Nanobody design against HxsD

The target is the His-Xaa-Ser system protein HxsD from Stenotrophomonas.

Target sequence: MESSELAVDRTLYSDEEVVRAAHRLSGMCHVELITRSEALVVVVRAPEGQTLRRDLKSRFYSDLVDEKLRSLVRVETQGLHQELVRAALAQAMPRSVAGS

Starting nanobody, numbered sequentially along the chain: QVQLVESGGGLVQAGGSLRLSCAASGFIFSRADMGWYRQAPGKEREFVAAIHRNGYMKYYADSVKGRFTISRDNAKNTVYLQMNSLKPEDTAVYYCAVFYGGNPLKPSYRDYWGQGTQVTVSS

Backbone model:
């Protein structure tokens, strides 16, 4: 059975980002996450009778960067979401503020 | 309303095996990520293993990788933890959990926990 290990530095990426990126791979292969003190190790294994794709590492790191960007956008928009909810609860919708 | 009932714990000699079961009810089991944490006396609850709702993605603590195997049976609404090559340091209360936060490695207030089952490994 062919397998590959991809270690991710936990000081650079959150566990949630790694989990989400690893989940994208689980449609193509078996995925195991191993928790170590300074790293999350992503172990991928080819399905029986198959070989691992050669681009798997680059796909994982691309997905990981995408998840980091989604996390950054989520943090930056949390305050706006709270303001939109507060404005809606203030009654009589003097305006509907989309985005800003 | 969520209920998680662990079973299969007990006393076993080092090198032995146990299989823990967690029977779940009160939610749609096939849509839930589930797993196990454990707590030894005087220590904080620590992650052991988890399994994604798709059954293809699994999580293990380094200390149990290669010895423990997590699995699920959606027809029985049950999660299993097969524990082989048990060591005295595996002695703890083992808790089943359902992880609504979506990250078994970072428990949230939305997660639910069972009452625990005692595992004791004698030397």
């Amino acid at each position: 059975m062919e397998s590959s290990e991809l270690a991710v530095d936990r000081t650079l990426y959150s566990d949630e980002e790694v989990v989400r990126a690893a989940h994208r791979l689980s449609g193509m292969c078996h995925v195991e996450l191993i928790t170590r003190s300074e790293a999350l190790v992503v172990v991928v294994r080819a399905p029986e009778g198959q070989t691992l794709r050669r681009d798997l590492k680059s796909r994982f790191y691309s997905d990981l960067v995408d998840e980091k960007l989604r996390s950054l956008v989520r943090v930056e928009t949390q305050g706006l979401h709270q303001e939109l909810v507060r404005a809606a609860l203030a009654q009589a919708m003097p305006r509907s503020v989309a985005g800003s | 309303q969520v209920q998680l009932v662990e079973s299969g714990g007990g006393l076993v000699q080092a090198g032995g095996s146990l299989r823990l079961s967690c029977a779940a009810s009160g939610f749609i089991f096939s849509r839930a990520d589930m797993g196990w944490y454990r707590q030894a006396p005087g220590k904080e609850r620590e992650f052991v293993a988890a399994i994604h709702r798709n059954g293809y993605m699994k999580y293990y603590a380094d200390s149990v990788k290669g010895r423990f195997t997590i699995s699920r049976d959606n027809a029985k609404n049950t999660v299993y933890l097969q524990m082989n090559s048990l060591k005295p340091e595996d002695t703890a209360v083992y808790y089943c959990a359902v992880f609504y936060g979506g990250n078994p490695l970072k428990p949230s207030y939305r997660d639910y926990w069972g009452q625990g089952t005692q595992v004791t490994v004698s030397s």

All structures and binding effects described here are inferred by computation, not observed in experiments.

1. The first round changes the starting binder from Y to G at position 56, K to T at 58 and G to E at 102. In CDR2, Y56 rests against target H30 and shares a backbone hydrogen bond with V31, while the K58 backbone bonds to target V31 and L33. G102, in CDR3, has no lasting contact. The variant ranks far lower. No reliable binding arrangement emerges, and the loss cannot be assigned to one edit.

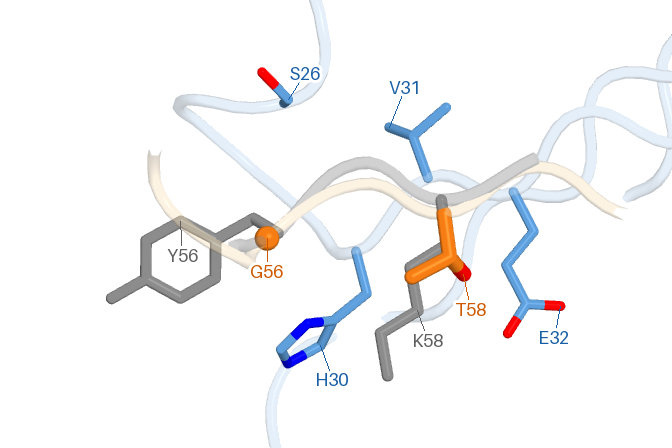
K to T at 58 and Y to G at 56, overlaid on the earlier pose near target S26, H30, V31 and E32, with old side chains gray, new ones orange and target residues blue. The close-ups each come from a single predicted structure, whose polar contacts are dashed; only those that persist from model to model count as bonds in the text.

2. The starting design, still the incumbent, receives Y to F at position 59 and G to E at 102. Y59 lies against target V19 and L33, and G102 is unengaged. The pair is predicted to strengthen binding and is carried forward. F59 keeps both hydrophobic contacts without a hydroxyl to accommodate, and E102 forms a salt bridge with target R20. The charge pair is a plausible source of the gain, though neither edit is tested alone.

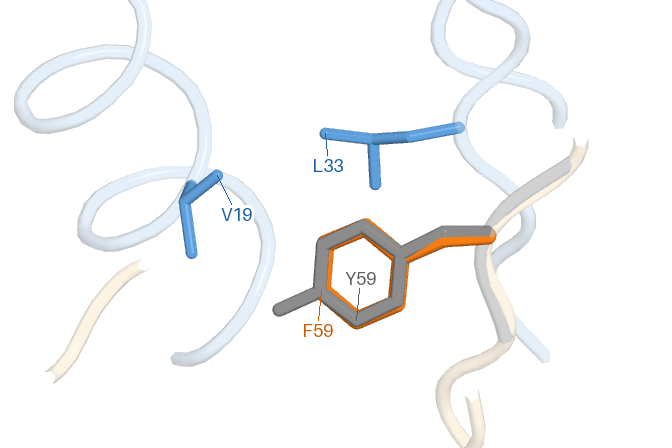
Y to F at 59, beside target V19 and L33.

3. The edit is Y to S at position 56, where the ring meets target H30 and the backbone bonds to V31. The modelled interface deteriorates sharply. Serine only grazes target H23, S26 and V31. Binder Y60 gains contact with target I34, but N54 loses its hydrogen bond to target S26 and M57 leaves target V19. A side chain too short to engage H30 seems to unsettle its neighbors too.

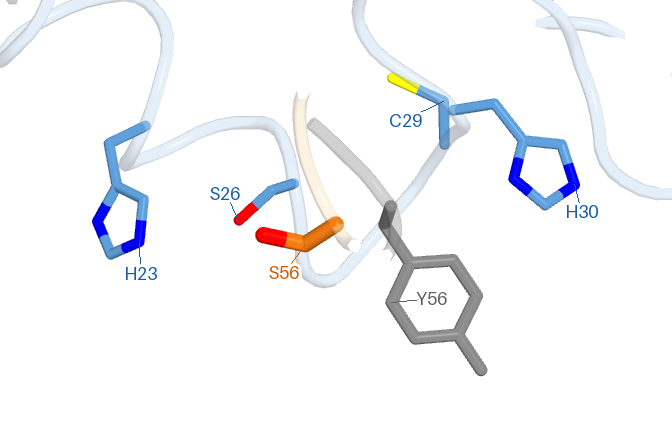
Y to S at 56, with target H23, S26, C29 and H30.

4. The same tyrosine, with its contacts to target H30 and V31, undergoes Y to G at position 56. The calculation strongly disfavors this edit. Glycine merely brushes target S26 and V31, and the neighboring contacts shift as they do with serine. Although any of these residues could offer a backbone bond to V31, holding it in place apparently takes a supporting side chain.

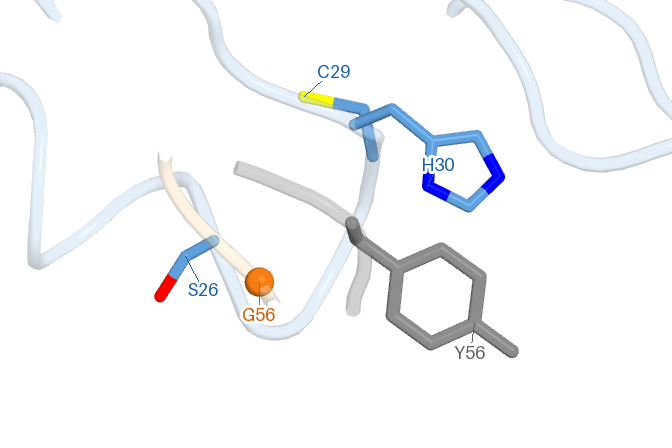
Y to G at 56, with target S26, C29 and H30.

5. In CDR3, the edit is L to F at position 105, whose leucine touches target T35 and L40. This variant ranks higher and becomes the incumbent. The phenyl ring keeps both partners and reaches target L33, probably covering this largely nonpolar patch more fully. Binder N103 also gains a hydrogen bond to target D15, while F47 loses contact with target T35 and M57 with target V31.

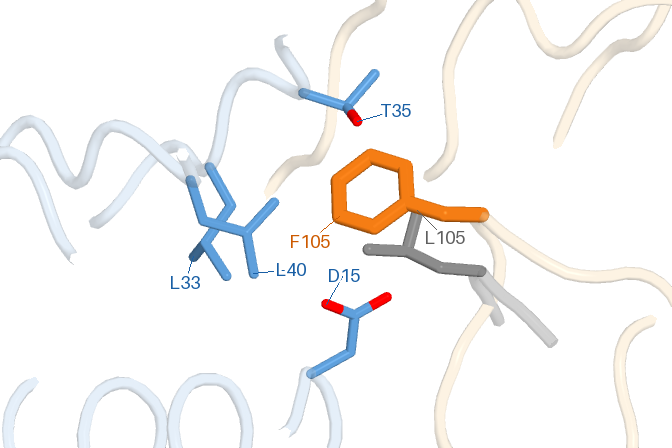
L to F at 105, among target D15, L33, T35 and L40.

6. This round combines E to F at position 102 with K to R at 106. E102 holds the salt bridge to target R20, and K106 scarcely reaches target D15. Together they are predicted to impair binding. F102 lies against R20, and R106 finds no stable partner. Packing on the arginine appears a poor substitute for pairing with its charge, although the second edit may contribute.

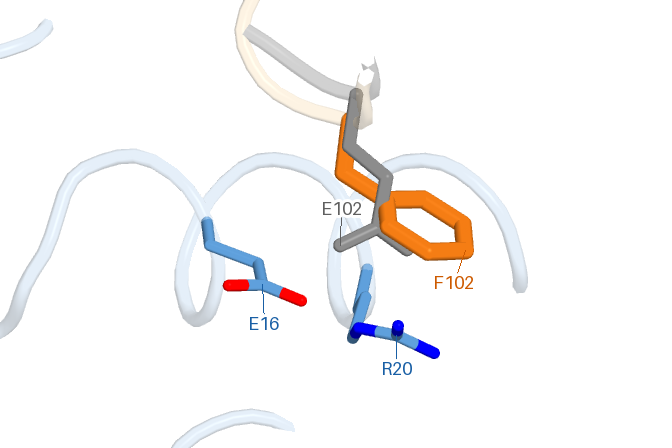
E to F at 102, near target E16 and R20.

7. Next comes F to N at position 105, replacing the ring that covers target L33, T35 and L40. The design ranks far below the incumbent. The model finds no dependable placement for the binder, plausibly because a small polar amide cannot replace a broad hydrophobic contact.

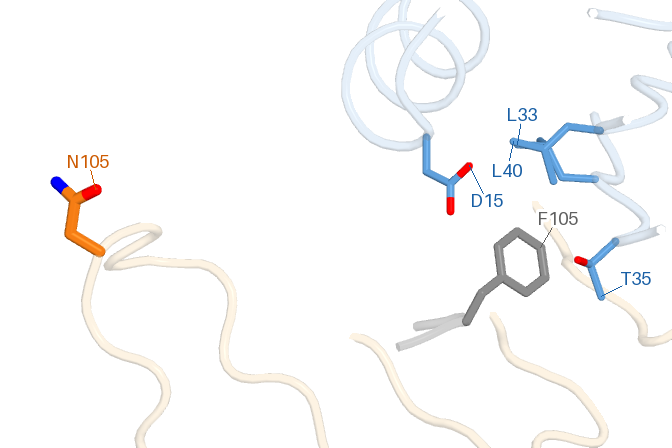
F to N at 105, overlaid on the earlier pose with target D15, L33, T35 and L40.

8. The ring on target L33, T35 and L40 is exchanged again, by F to R at position 105. Binding is predicted to weaken greatly, and the binder's placement is again uncertain. Arginine has ample length, but its charge probably suits the two leucines poorly, even with acidic target D15 nearby.

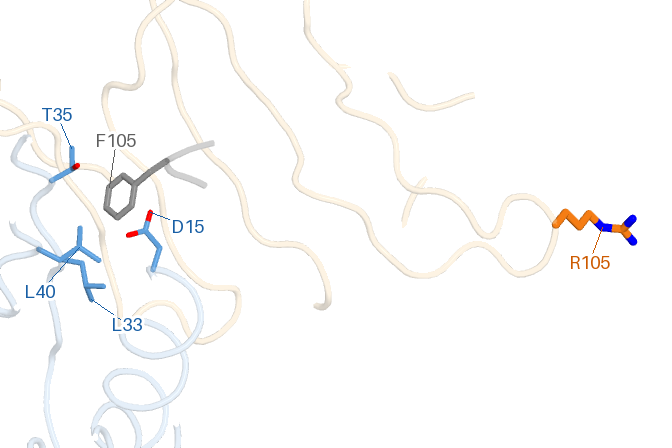
F to R at 105, superimposed on the earlier pose with target D15, L33, T35 and L40.

9. The edits are K to T at position 58, F to Y at 59 and K to R at 106. K58 pairs its backbone with target V31 and L33, F59 touches V19 and L33, and K106 skims D15. The combination is heavily disfavored by the calculation and yields no trustworthy complex. Y59 and R106 have each appeared in a design that docks, whereas both designs with T58 fail to settle. Threonine is therefore the suspect, though it is never isolated.

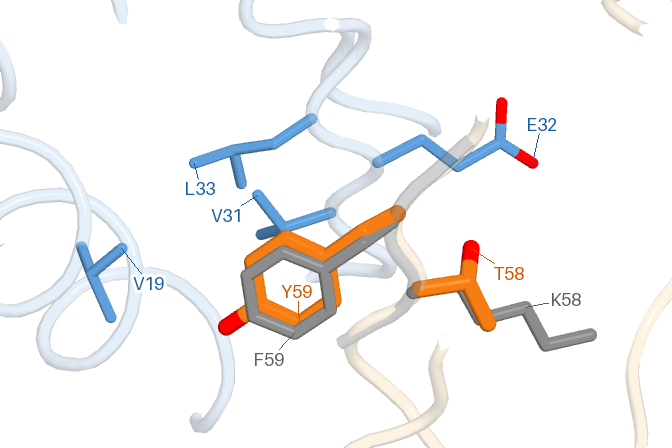
K to T at 58 and F to Y at 59, set on the earlier pose with target V19, V31, E32 and L33.

10. A single edit, K to I at position 58, alters the residue whose backbone bonds to target V31 and L33. Predicted binding is essentially unchanged, and the incumbent keeps its lysine. Isoleucine preserves both bonds, which suggests that the main chain matters here and the positive charge is dispensable. Since isoleucine and threonine both branch near the backbone, branching alone would not explain the threonine results.

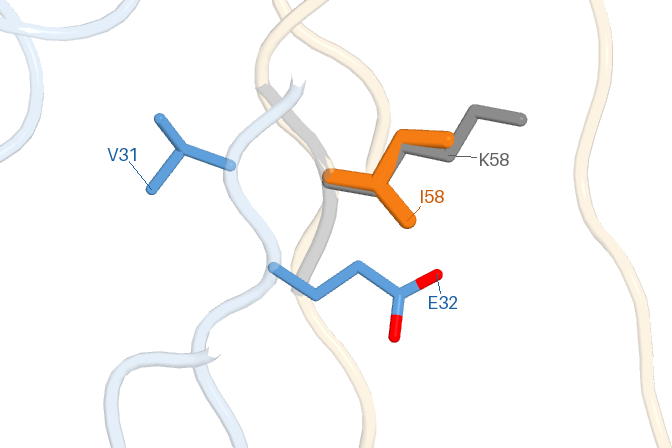
K to I at 58, beside target V31 and E32.

11. The edit F to Y at position 105 adds a hydroxyl to the ring lying on target L33, T35 and L40. The modelled interface deteriorates markedly. Tyrosine still touches T35 and L40, but trades packing on L33 for a hydrogen bond to its backbone. That bond seems not to repay the lost nonpolar contact and the cost of taking a hydroxyl out of water.

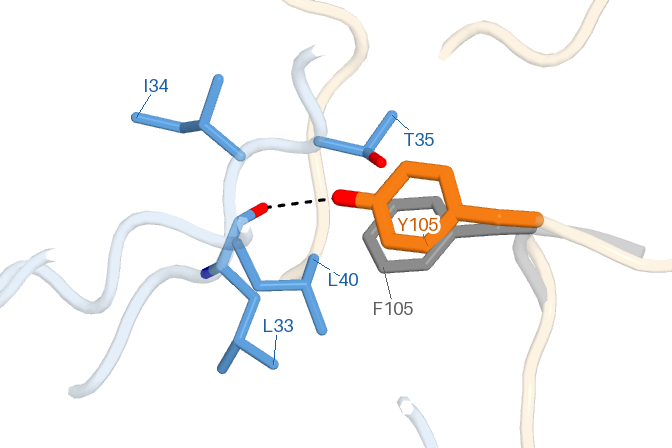
F to Y at 105, with the old binder laid onto the new pose near target L33, I34, T35 and L40.

12. This round pairs H to F at position 52, in CDR2, with F to L at 105. H52 leans on target H23, and F105 spans L33, T35 and L40. The variant ranks much lower. F52 meets target V19 instead of H23, and L105 retains only T35. Binder F59 shifts from target V19 to I34 and T35, while M57 regains target V31. Undoing the gain of round 5 probably costs something, and the rearrangement around position 52 may add to it.

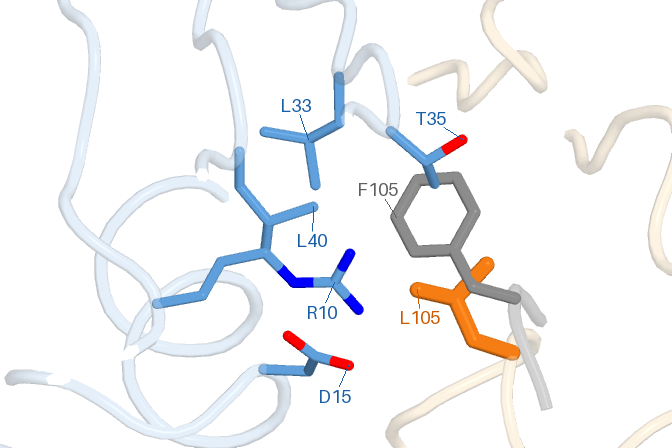
F to L at 105, with target R10, D15, L33, T35 and L40.

13. The edits are F to S at position 59 and F to P at 105. Both rings touch target L33, with the first also on V19 and the second on T35 and L40. The calculation disfavors the pair by a wide margin and gives no convincing bound structure. Much of the hydrophobic contact is presumably gone, and proline may also distort CDR3.

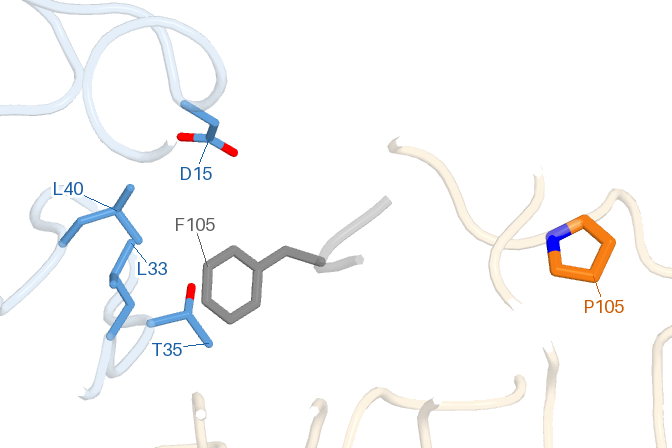
F to P at 105, overlaid on the earlier pose with target D15, L33, T35 and L40.

14. Here the binder takes N to L at position 54, F to W at 59 and E to Y at 102. The old residues supply, respectively, a hydrogen bond to target S26, packing on V19 and L33, and the salt bridge to R20. Binding is predicted to be severely impaired, with no well-defined complex. Leucine cannot make the hydrogen bond, tyrosine lacks the charge, and tryptophan may be too bulky, but their shares cannot be separated.

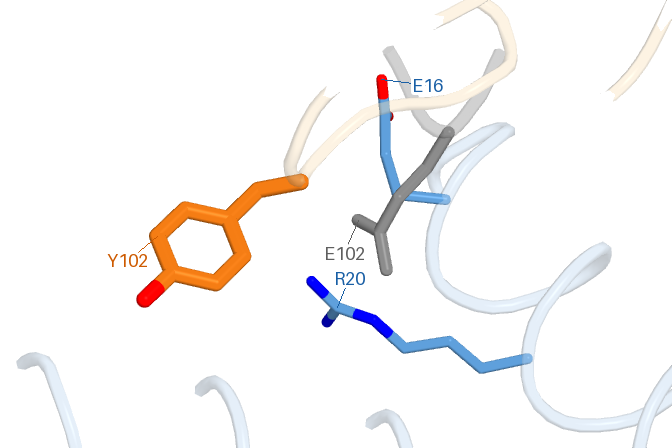
E to Y at 102, placed on the earlier pose with target E16 and R20.

15. This round brings A to K at position 32, Y to N at 56 and M to L at 57. A32, in CDR1, has no regular partner. Y56 contacts target H30 and V31, and M57 touches V19, A22, H23 and L33. The modelled interface improves, and all three edits enter the incumbent. N56 keeps the backbone bond to target V31, lies against S26, and hydrogen bonds to H30 and the S26 backbone. L57 packs against target A22, H23 and V31, K32 stays unengaged, and binder N103 gains a hydrogen bond to target E16. Position 56 thus needs no ring: an amide apparently reaches partners that serine and glycine cannot. No single edit can be credited, however.

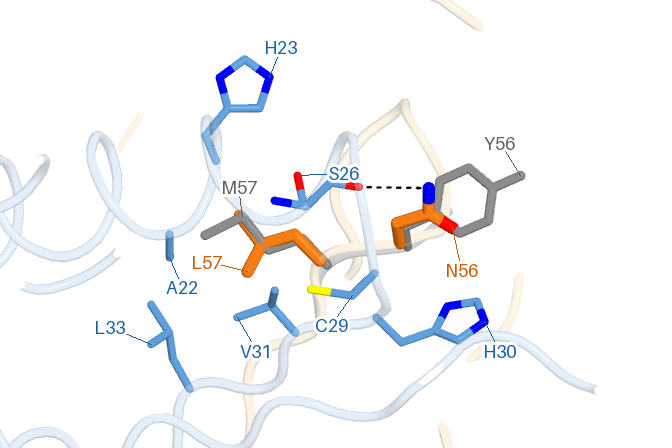
M to L at 57 and Y to N at 56, with target A22, H23, S26, C29, H30, V31 and L33.

16. The edits are H to Y at position 52 and L to M at 57. Both old residues touch target H23, and L57 also meets A22 and V31. A large weakening of binding is predicted. Y52 stays on H23 and M57 adds target V19 and L33, but binder N54 loses its bond to target S26. More packing is no guarantee of a better fit. Methionine served in earlier incumbents, so the larger ring at 52 may be responsible, though this remains untested alone.

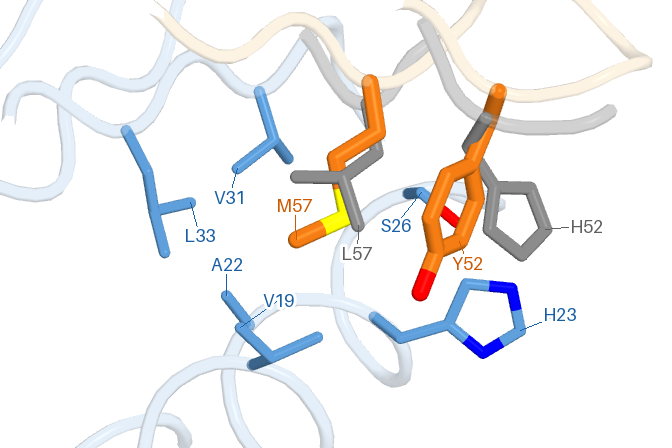
L to M at 57 and H to Y at 52, with target V19, A22, H23, S26, V31 and L33.

17. The binder receives K to L at position 58, N to L at 103 and F to A at 105. K58 bonds to the backbone of target V31 and L33, N103 touches D15 and hydrogen bonds to E16, and F105 covers L33, T35 and L40. The result ranks far lower. L58 keeps its backbone bonds and adds contact with target E32. L103 lies on target E16 and R20 without the hydrogen bond, and A105 loses steady contact altogether. Given the earlier rounds, removing the ring is a likely contributor.

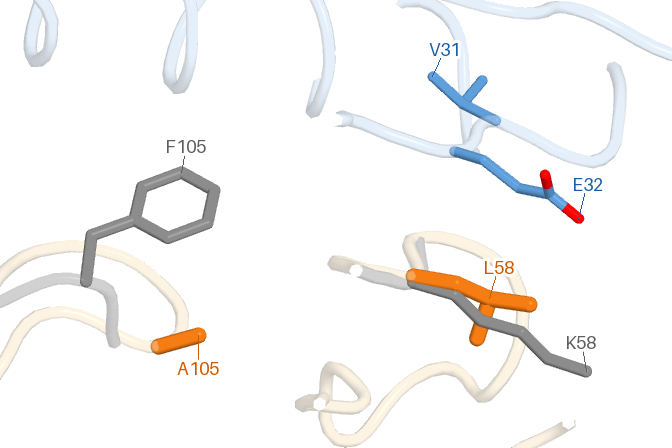
K to L at 58 and F to A at 105, with the old binder laid onto the new pose near target V31 and E32.

18. The edit K to P at position 58 affects the backbone that pairs with target V31 and L33. It is strongly disfavored by the calculation. Proline touches target E32 and keeps the L33 bond, but the V31 bond disappears, as expected of a residue with no amide hydrogen to donate. Binder N54 and N56 also let go of target S26. New packing by binder L57, Y60 and F105 evidently does not compensate.

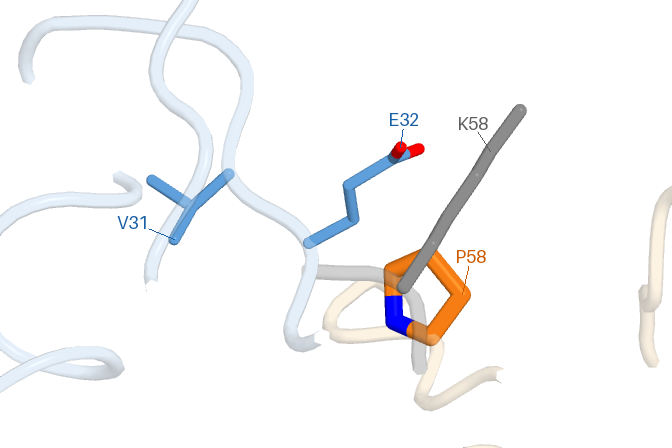
K to P at 58, beside target V31 and E32.

19. The edit is N to K at position 103, where the asparagine touches target D15 and E16 and hydrogen bonds to the latter. This is predicted to impair binding substantially. Despite its opposite charge, lysine only lies against E16 and forms no salt bridge. Binder P104 gains contact with target E16 and V19, and L57 with target L33, but E102 loses its salt bridge to target R20 and F105 leaves target T35 and L40. The longer side chain appears to shift CDR3 away from its anchors.

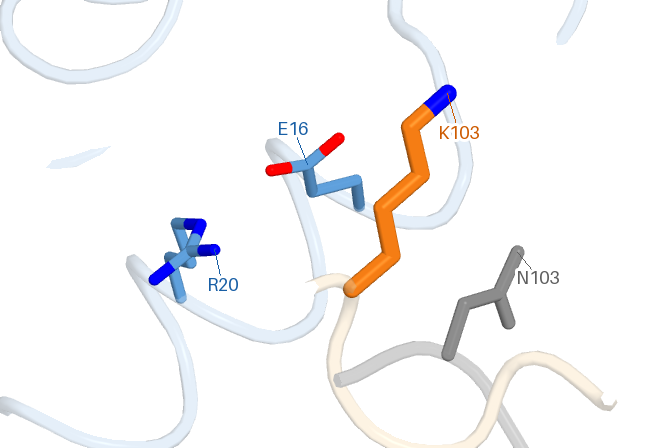
N to K at 103, with the old binder laid onto the new pose near target E16 and R20.

The best design is the incumbent from round 15, which carries K32, N56, L57, F59, E102 and F105. It ranks far above the starting nanobody, and its interface is predicted with confidence.

Final sequence: QVQLVESGGGLVQAGGSLRLSCAASGFIFSRKDMGWYRQAPGKEREFVAAIHRNGNLKFYADSVKGRFTISRDNAKNTVYLQMNSLKPEDTAVYYCAVFYGENPFKPSYRDYWGQGTQVTVSS

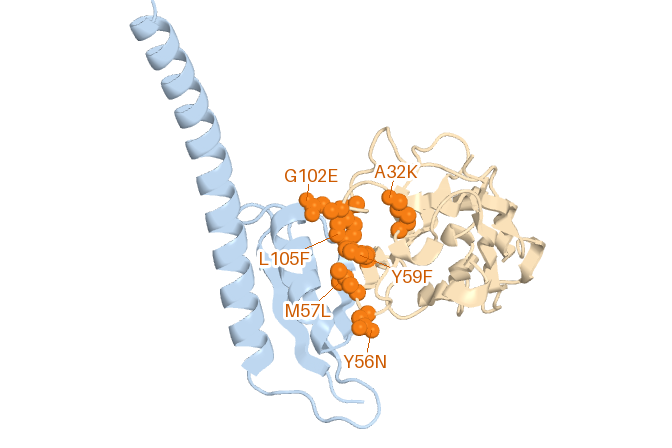
The whole final complex, with the target pale blue, the binder pale orange and the side chains that differ from the start as orange spheres.

The predictions favor a binder that pairs its backbone with the target strand from V31 to T35, through positions 56, 58, 60 and 62. Position 58 accepts lysine or isoleucine, but proline should be avoided and threonine is suspect. Framework D62 and K65 form salt bridges with target R36 and E32, although no round tests their value.

Nonpolar side chains are favored alongside this strand: leucine at 57 on target A22, H23 and V31, and phenylalanine at 59 on V19 and L33, both adopted together with other edits. The clearest preference is phenylalanine at 105, on target L33, T35 and L40. Leucine there ranks lower, and asparagine, arginine and even tyrosine rank far lower.

Around these contacts, the calculation favors well-placed polar groups: asparagines at 54 and 56 for target S26 and H30, glutamate at 102 for R20, and asparagine rather than lysine at 103 for D15 and E16. Histidine at 52 is best left against target H23, since both designs with a larger ring there fare poorly. Glycine and serine at 56 are disfavored, as are edits that add packing while disturbing the bonds to target S26 or the salt bridge to R20.